# Shaping a minibinder against 5'-nucleotidase SurE

A tyrosine, offering both an aromatic face and a hydrogen-bonding hydroxyl, sits partway along a helix of the 5'-nucleotidase SurE from Acholeplasmatales. That helix and the nearby strands and loop formed the site examined here with a 75-residue minibinder.

Target sequence: MRILITNDDGIQSEGLKILVEKAKKYGDIFVVAPLYEQSANSHSICVRRGIKIAESNIFPGVKTYTVDSTPADCVRYTAYGLREDFDIVFSGINCGFNLGDDIFYSGTVAGASEGALVGKKGIAFSSHYQGYEGVIAYFDIVMEYIFSNKLLEKTNVLNVNFPRKVEGIKVAKQGYTHYDSHFVYENGEYFQRGKPRFDLEEKNVDGDVYAINHNYIAITPLNIDRTDLIAYKEIVASVAQKNKK

Starting binder: SKEEEAKKYFEKNNIPKLFLEAYLKARKAKGKKKKVSLNEVFKKYAELRKENGEDASVFPIKSFLAFYKYVVKNQ

Structure prediction before any mutation:
């Protein structure tokens, strides 16, 4: 298996180093990662300016490139620029969770999702912001769980979040973070503020936030097709019936 | 017998009875001389958790390493 490794936190991050070391046993690895941190850039790509590519020796024995853009562009440059073949993207390990509606803003998840967009697979890996203890202890168990259950035959993208303390593995849906979001005015600028209310997810027992609250590693299959299929079918049926009359 | 060997190993390593039951059911379905895969055992385990009213989406971690080692390496 040939593994493209990228991340959101940039080439110097500890999470990337951990992922490079952990991924070696699962295949032939190479790295294409952002030069600098790309937090909260969502699934963005750079189309109006050129991007800079450089080789790096930061990981001895591992072919490594830096990109002055997003994790999505790292994957796109690999597929369409380098034309390096790969089977799967490993994106992470992010310092901080990517749960629920935060997935919409996550470059870590975007890197994995771009793997699917270019016709491959992707796994996003995220850890608790205070430490990598859970991912260091349980990465190999999670990989064995994924492969033994053939999860990547059922979906093209997995989002994986590791709590610090681990009681189990839970297959979960995208939940909700319930941020108490607001803006605070300080010295002529408005700053976003807010904290997640993960406690409000206790009713959503199938959700990824619930899984984290209960010290489970959360594994969530994700779609890259954003069509609301239920609404699509209902709208088509409604329009068809109206045109008959 | 191989079933008694598995039972002793699982008891020695404090592996939950539900994992042992899943392993034995997977072996019975596959045949006496064949090793079971971890995936085959996981399918039986999920079925048993559901039958017991437990959350089938959850996989407890505490005994997983010893269980994994037995099924993959020590059968």
């Amino acid at each position: 298996m040939r593994i493209l490794i990228t991340n959101d936190d940039g080439i110097q991050s500890e999470g990337l180093k951990i992922l490079v070391e952990k991924a070696k046993k699962y295949g032939d690895i190479f790295v294409v990662a952002p030069l600098y941190e790309q937090s909260a850039n969502s699934h963005s790509i750079c189309v109006r300016r050129g991007i800079k590519i450089a080789e790096s020796n930061i990981f001895p024995g591992v072919k490594t490139y830096t990109v002055d853009s997003t994790p999505a562009d790292c994957v796109r440059y690999t597929a369409y620029g380098l034309r390096e073949d790969f089977d799967i993207v490993f994106s992470g390990i992010n310092c901080g969770f990517n749960l629920g509606d935060d997935i919409f803003y996550s470059g870590t998840v975007a890197g994995a999702s771009e793997g699917a967009l270019v016709g491959k697979k992707g796994i996003a890996f995220s850890s608790h912001y205070q430490g990598y203890e859970g991912v260091i202890a349980y990465f190999d168990i999670v990989m064995e769980y994924i492969f033994s259950n053939k999860l990547l035959e059922k979906t093209n993208v997995l989002n994986v979040n590791f709590p610090r303390k681990v009681e189990g593995i839970k297959v979960a849906k995208q939940g909700y973070t319930h941020y108490d979001s607001h803006f605070v005015y300080e010295n002529g600028e408005y700053f976003q503020r807010g904290k997640p209310r993960f406690d409000l997810e206790e009713k959503n027992v199938d959700g990824d936030v619930y899984a984290i609250n209960h010290n489970y590693i959360a594994i969530t299959p994700l779609n890259i097709d954003r069509t609301d299929l239920i609404a699509y079918k209902e709208i088509v049926a409604s329009v068809a019936q109206k045109n008959k009359k | 017998s191989k079933e008694e060997e598995a039972k002793k190993y699982f008891e020695k390593n404090n592996i939950p009875k539900l994992f042992l039951e899943a392993y034995l059911k997977a072996r019975k379905a596959k045949g006496k001389k064949k090793k079971v895969s971890l995936n085959e055992v996981f399918k039986k385990y999920a079925e048993l958790r559901k039958e017991n009213g437990e959350d089938a989406s959850v996989f407890p971690i505490k005994s997983f390493l010893a269980f994994y080692k037995y099924v993959v390496k020590n059968q």

All structures were computed, and each outcome came from comparing modelled interfaces rather than from measurement. Every round mutated the incumbent, the best design so far. Residues numbered up to 75 below belong to the binder; higher numbers, including that tyrosine, Y145, belong to the target.

## Round 1: N39I, A56N and I61L

The predicted outcome of N39I, A56N and I61L was a loss of affinity. The mutations lay in helix 3, a loop and helix 4, respectively. Neither design could be placed reliably on the target, so contacts offered no explanation. The starting design stayed.

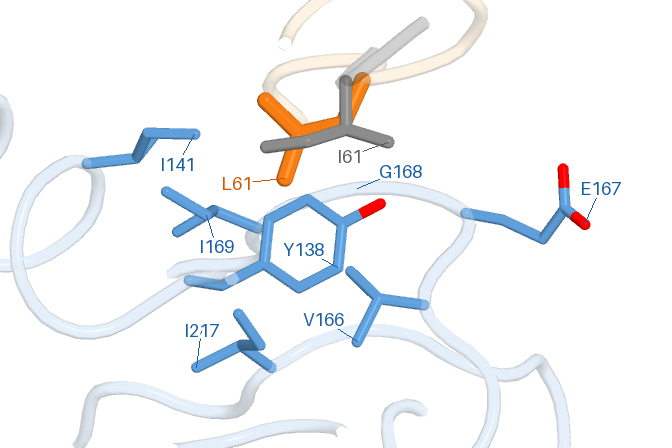
Binder mutation I61L near target Y138, I141 and I169, with the old side chain gray, the new one orange and target residues blue. Throughout, dashed lines are the polar contacts of just the one model drawn; the description keeps to bonds found in a majority of the models.

## Round 2: L38I

With L38I, modelled binding held about level. This moved a side-chain branch in helix 3, but the binder's placement remained uncertain, and the mutation was not kept.

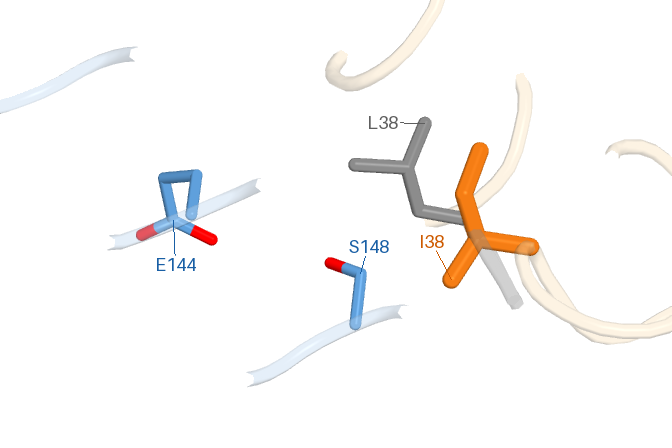
L38I with target E144 and S148.

## Round 3: P16A, A46I and A56N

Were P16A, A46I and A56N adopted, the target was expected to be held far more tightly. A credible complex emerged. The loop backbone at N56 hydrogen-bonded to target Y145, I46 in helix 3 grazed target N149, and A16 made no lasting target contact.

Removing proline may have steadied helix 2, while isoleucine supplied more nonpolar surface, but the contributions could not be separated. All three were carried forward.

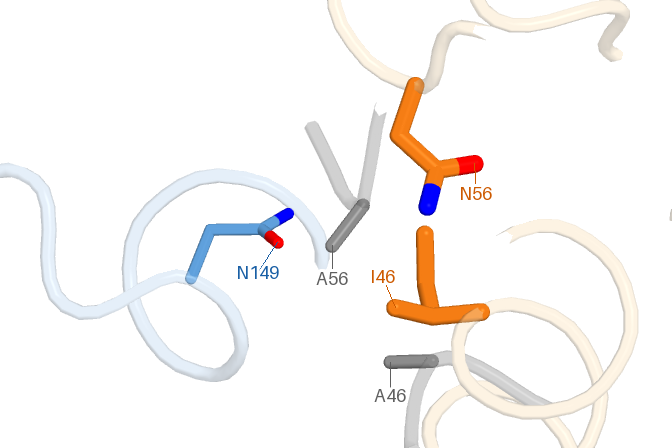
A46I and A56N with target N149, the old binder laid onto the new pose.

## Round 4: F59L and F64E

F59L and F64E made the binder's predicted hold far looser. In the incumbent, loop residue F59 lay against target Y145 and I169, and F64 in helix 4 against I141. The variant had no dependable placement. Shrinking one hydrophobic side chain and putting a charge beside I141 could each have been costly. Both were discarded.

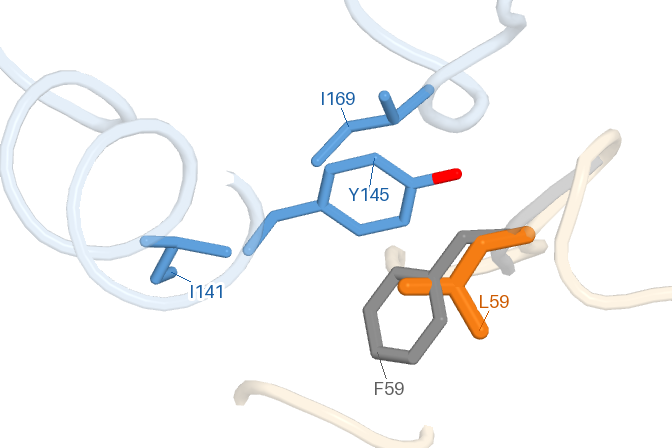
F59L with target I141, Y145 and I169.

## Round 5: F42L, K43M and S57T

The F42L, K43M and S57T variant was computed to reduce affinity. In helix 3, L42 kept the phenylalanine's contacts with target I141 and E144 but missed Y145, while M43 only brushed E144 and S148. In the loop, T57 retained the backbone hydrogen bond to target V171 but lost the packing. Sparser packing was a plausible cause, and the incumbent stood.

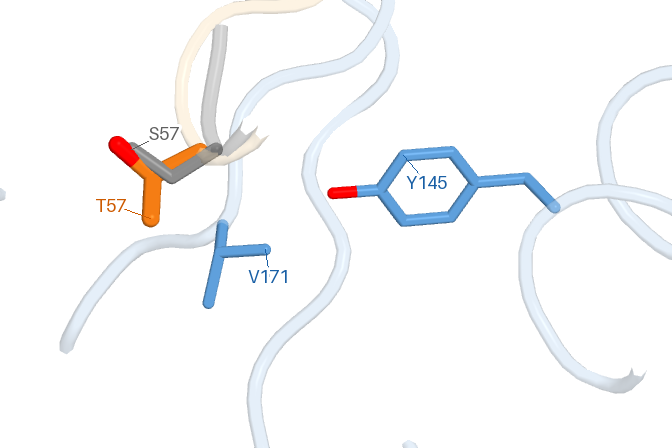
S57T with target Y145 and V171.

## Round 6: F59H, I61V and F64I

For F59H, I61V and F64I, the prediction was a large loss of affinity. I61 had nestled among target Y138, V166, G168 and I169, with F59 and F64 covering nearby surface. Making all three smaller or more polar probably eroded this hydrophobic cluster. The variant lacked a reliable pose and was dropped.

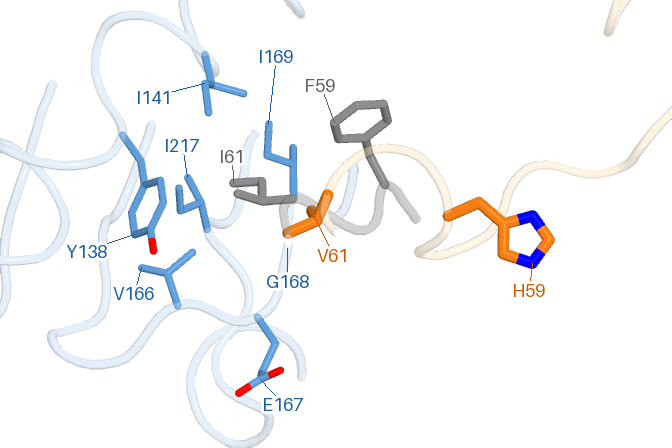
I61V and F59H near target Y138, I141 and I169, the variant laid onto the earlier design's pose.

## Round 7: K43V and F64Y

With K43V and F64Y, modelled binding worsened sharply. K43 had only skimmed target S148, whereas F64 had rested on I141; now the binder's position was uncertain. A hydroxyl may have suited that nonpolar contact poorly, or valine may have weakened helix 3. Neither was kept.

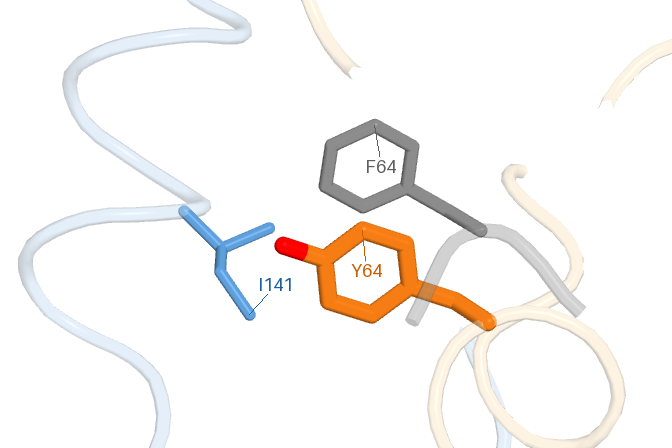
F64Y with target I141.

## Round 8: N39I and I61L

With N39I and I61L adopted, the target was expected to be held more tightly. N39 had met only target E144, while I39 also reached D140 and I141. L61 exchanged target V166 for I141 and preserved its backbone hydrogen bond to E167. Elsewhere, I46 gained Y145, although F59 lost its packing on Y145 and I169, and L65 left I141.

The new nonpolar contacts around I141 may have outweighed those losses, and the pair entered the incumbent. Both mutations had appeared in the losing variant of round 1, which lacked P16A and A46I, suggesting that their value depended on background.

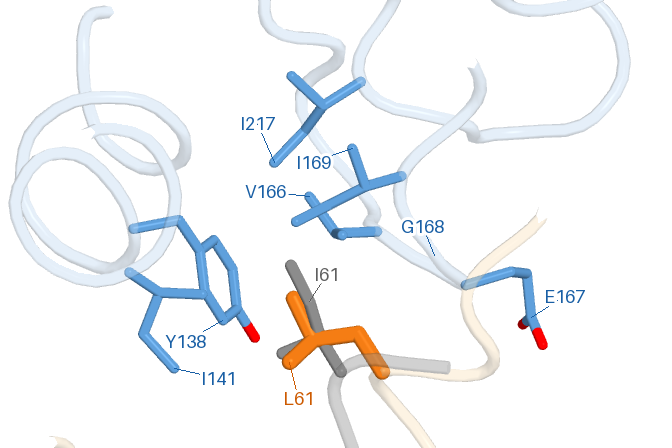
I61L with target Y138, I141, V166 and I169.

## Round 9: S57G, V58R and L61A

S57G, V58R and L61A greatly loosened the predicted hold. S57 had lain against target V171, V58 against K170 and Y216, and L61 between the target's helix and strand. No trustworthy pose remained. Glycine could have slackened the loop, arginine repelled K170, or alanine left a cavity. The incumbent stayed.

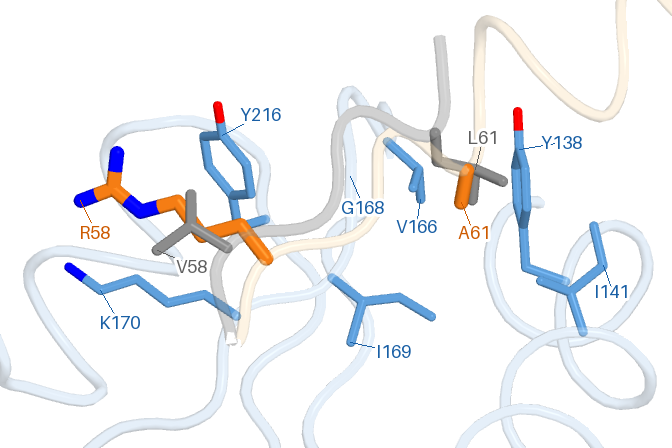
L61A and V58R with target Y138, I141, K170 and Y216.

## Round 10: I15L, R49L and F67Y

The I15L, R49L and F67Y variant was computed to enhance affinity. These positions, in helices 2, 3 and 4, had no persistent target contact before or after. However, I46 now met target S148, and N56 gained hydrogen bonds to Y145 and N149. An indirect adjustment of the binder's fold seemed possible. All three were retained.

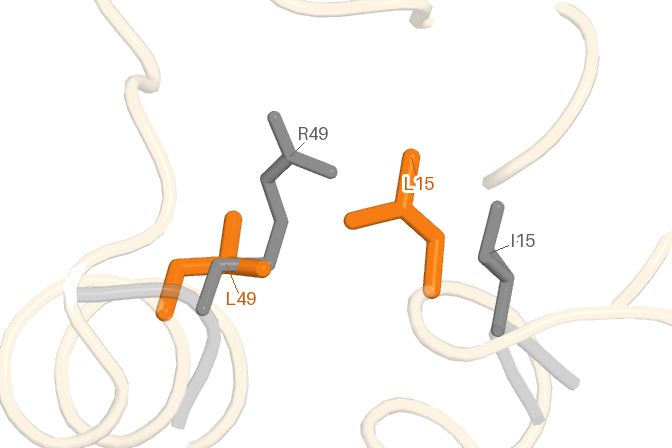
I15L and R49L, with no target residue close enough to be drawn.

## Round 11: S57Y

The predicted outcome of S57Y was a large loss of affinity. Like serine, tyrosine touched target V171 and formed a backbone hydrogen bond with it, so the contacts did not explain the drop. The loop may have accommodated bulk poorly. Serine stayed.

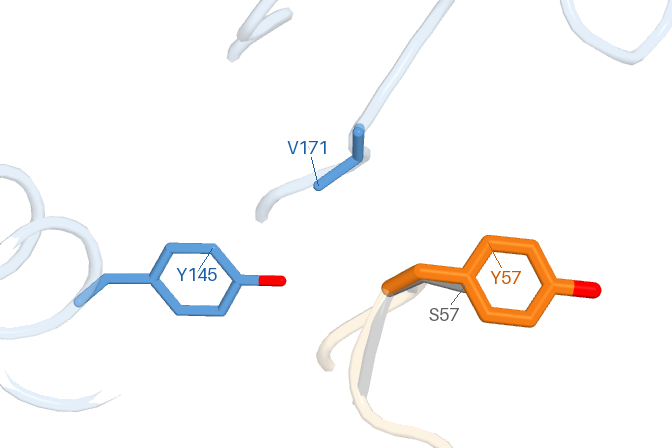
S57Y with target Y145 and V171.

## Round 12: N56A

With N56A, modelled binding worsened. Alanine preserved the backbone hydrogen bond to target Y145 but could not make the side-chain bonds to Y145 and N149. I39 also lost target D140, and I46 lost S148. This lone reversion suggested that the amide helped seat the binder against the target helix, and N56 remained.

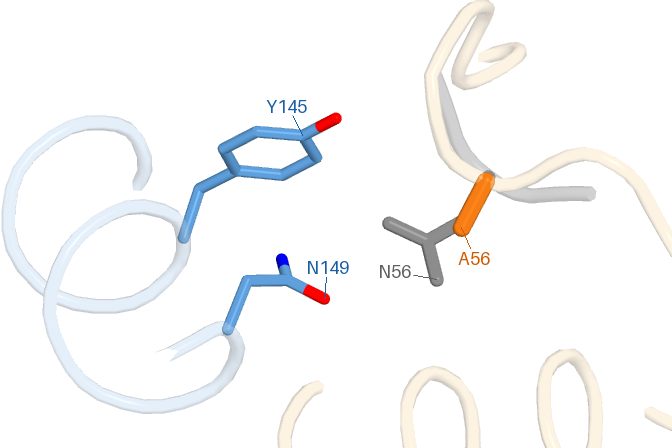
N56A with target Y145 and N149.

## Round 13: L38I, I46A and L61F

Were L38I, I46A and L61F adopted, the target was expected to be held far more weakly. L38 had contacted target I141, I46 had met S148, and L61 had fitted against Y138, I141 and G168. The variant could not be placed with confidence. Altered branching, lost bulk or an oversized ring might have been responsible, and the set was rejected.

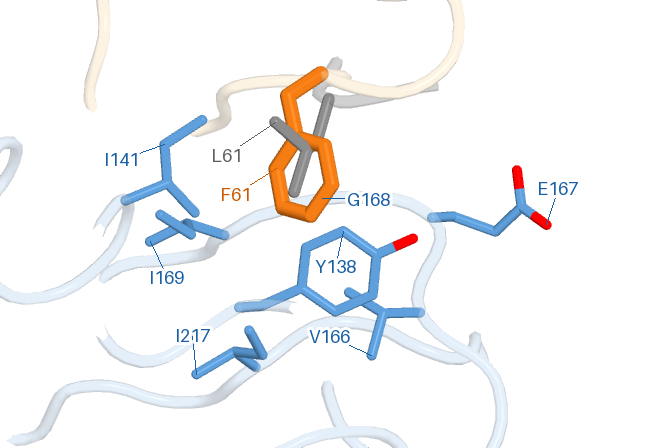
L61F with target Y138, I141 and G168.

## Round 14: K32G

K32G tightened the binder's predicted hold. Neither residue at this loop position engaged the target steadily, but L61 regained its packing against target I169. Glycine permits backbone angles that other residues disfavor and may have eased the loop, an indirect effect at most. It was carried forward.

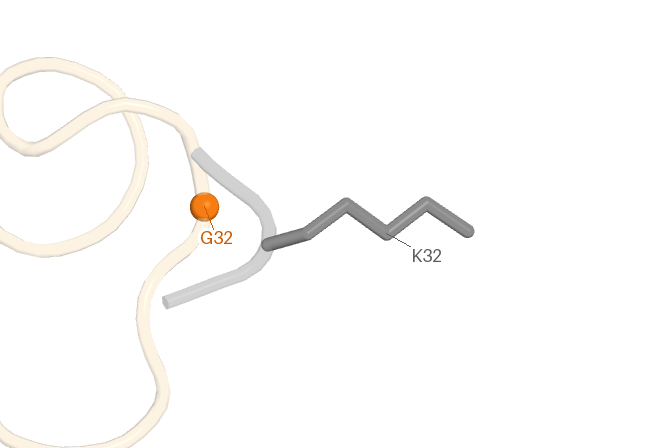
K32G, with no target residue near enough to be drawn.

## Round 15: F42Y, L61D and K62E

The F42Y, L61D and K62E variant was computed to reduce affinity greatly. F42 had spanned target I141, E144 and Y145, L61 had occupied a largely nonpolar patch, and K62 in helix 4 had formed a salt bridge with target E167. The pose became unreliable. Burying aspartate and facing E167 with a like charge were likely penalties, while the hydroxyl's effect at position 42 was unresolved. None was kept.

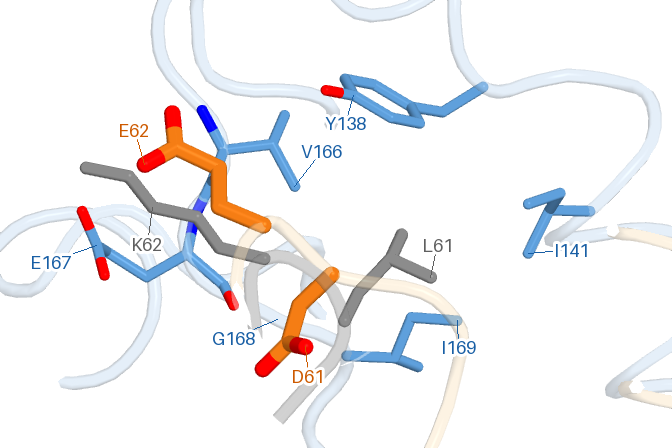
L61D and K62E near target I141, E167 and I169, the variant laid onto the earlier design's pose.

## Round 16: S63L and L65E

For S63L and L65E, the prediction was a gain of affinity. In helix 4, E65 maintained leucine's packing against target Y138 and added a hydrogen bond, while position 63 still made no consistent target contact. A carboxylate pairs well with a tyrosine hydroxyl, but leucine at 63 could also have stabilized the helix. Both joined the incumbent.

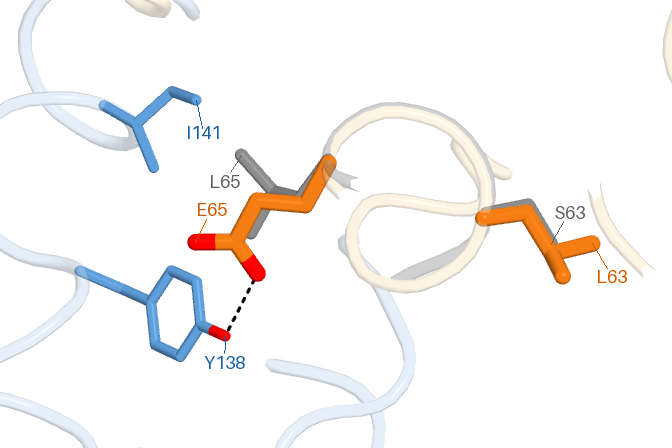
L65E and S63L with target Y138 and I141.

## Round 17: F59H, P60S and K62F

With F59H, P60S and K62F, modelled binding worsened greatly. The backbone pairing slipped: target I169 bonded to V58 instead of residue 59, and E167 to S60 instead of residue 62. H59 engaged target Y216, V58 left K170 and Y216, and S57 lost its bond to V171. F62 gave up the salt bridge and merely grazed Y138 and V166. The shifted register probably fitted less well, and the incumbent stood.

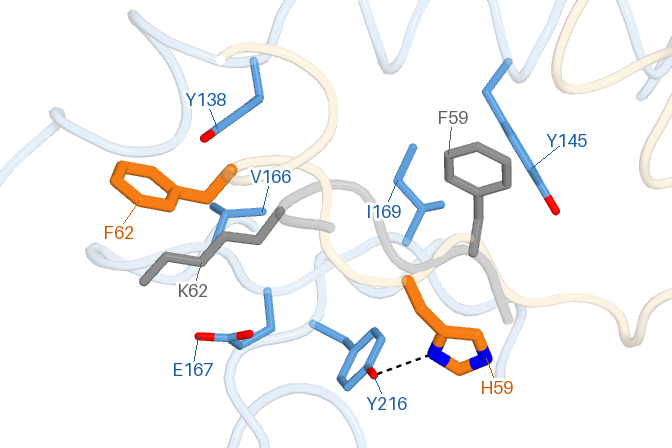
F59H and K62F with target Y138, E167, I169 and Y216.

## The final design and what the target favored

The best design, from round 16, was predicted to bind far better than the start. It carried I15L, P16A, K32G, N39I, A46I, R49L, A56N, I61L, S63L, L65E and F67Y.

Final binder: SKEEEAKKYFEKNNLAKLFLEAYLKARKAKGGKKKVSLIEVFKKYIELLKENGEDNSVFPLKLFEAYYKYVVKNQ

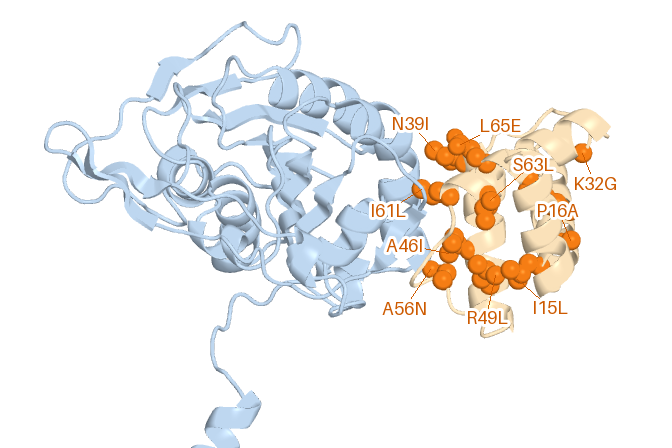
The whole final complex, with the target pale blue, the binder pale orange and side chains that differ from the start as orange spheres.

The predictions favored a hydrophobic face of L38, I39, F42 and I46 against the target helix bearing I141 and Y145, with leucine at 61 fitting between Y138, I141 and I169. Alongside it, the backbones of S57, F59, L61 and K62 paired with target V171, I169 and E167, while V58 covered K170 and Y216. The preferred polar residues had specific target partners: asparagine at 56 for Y145 and N149, lysine at 62 for E167, and glutamate at 65 for Y138. Away from the interface, glycine was favored at 32.

Single mutations argued against tyrosine at 57 and against removing the amide at 56. With less certainty, because the mutations came in groups, the predictions also disfavored replacing the phenylalanines at 42, 59 and 64, giving up the positive charge at 62, and making position 61 small, aromatic or charged.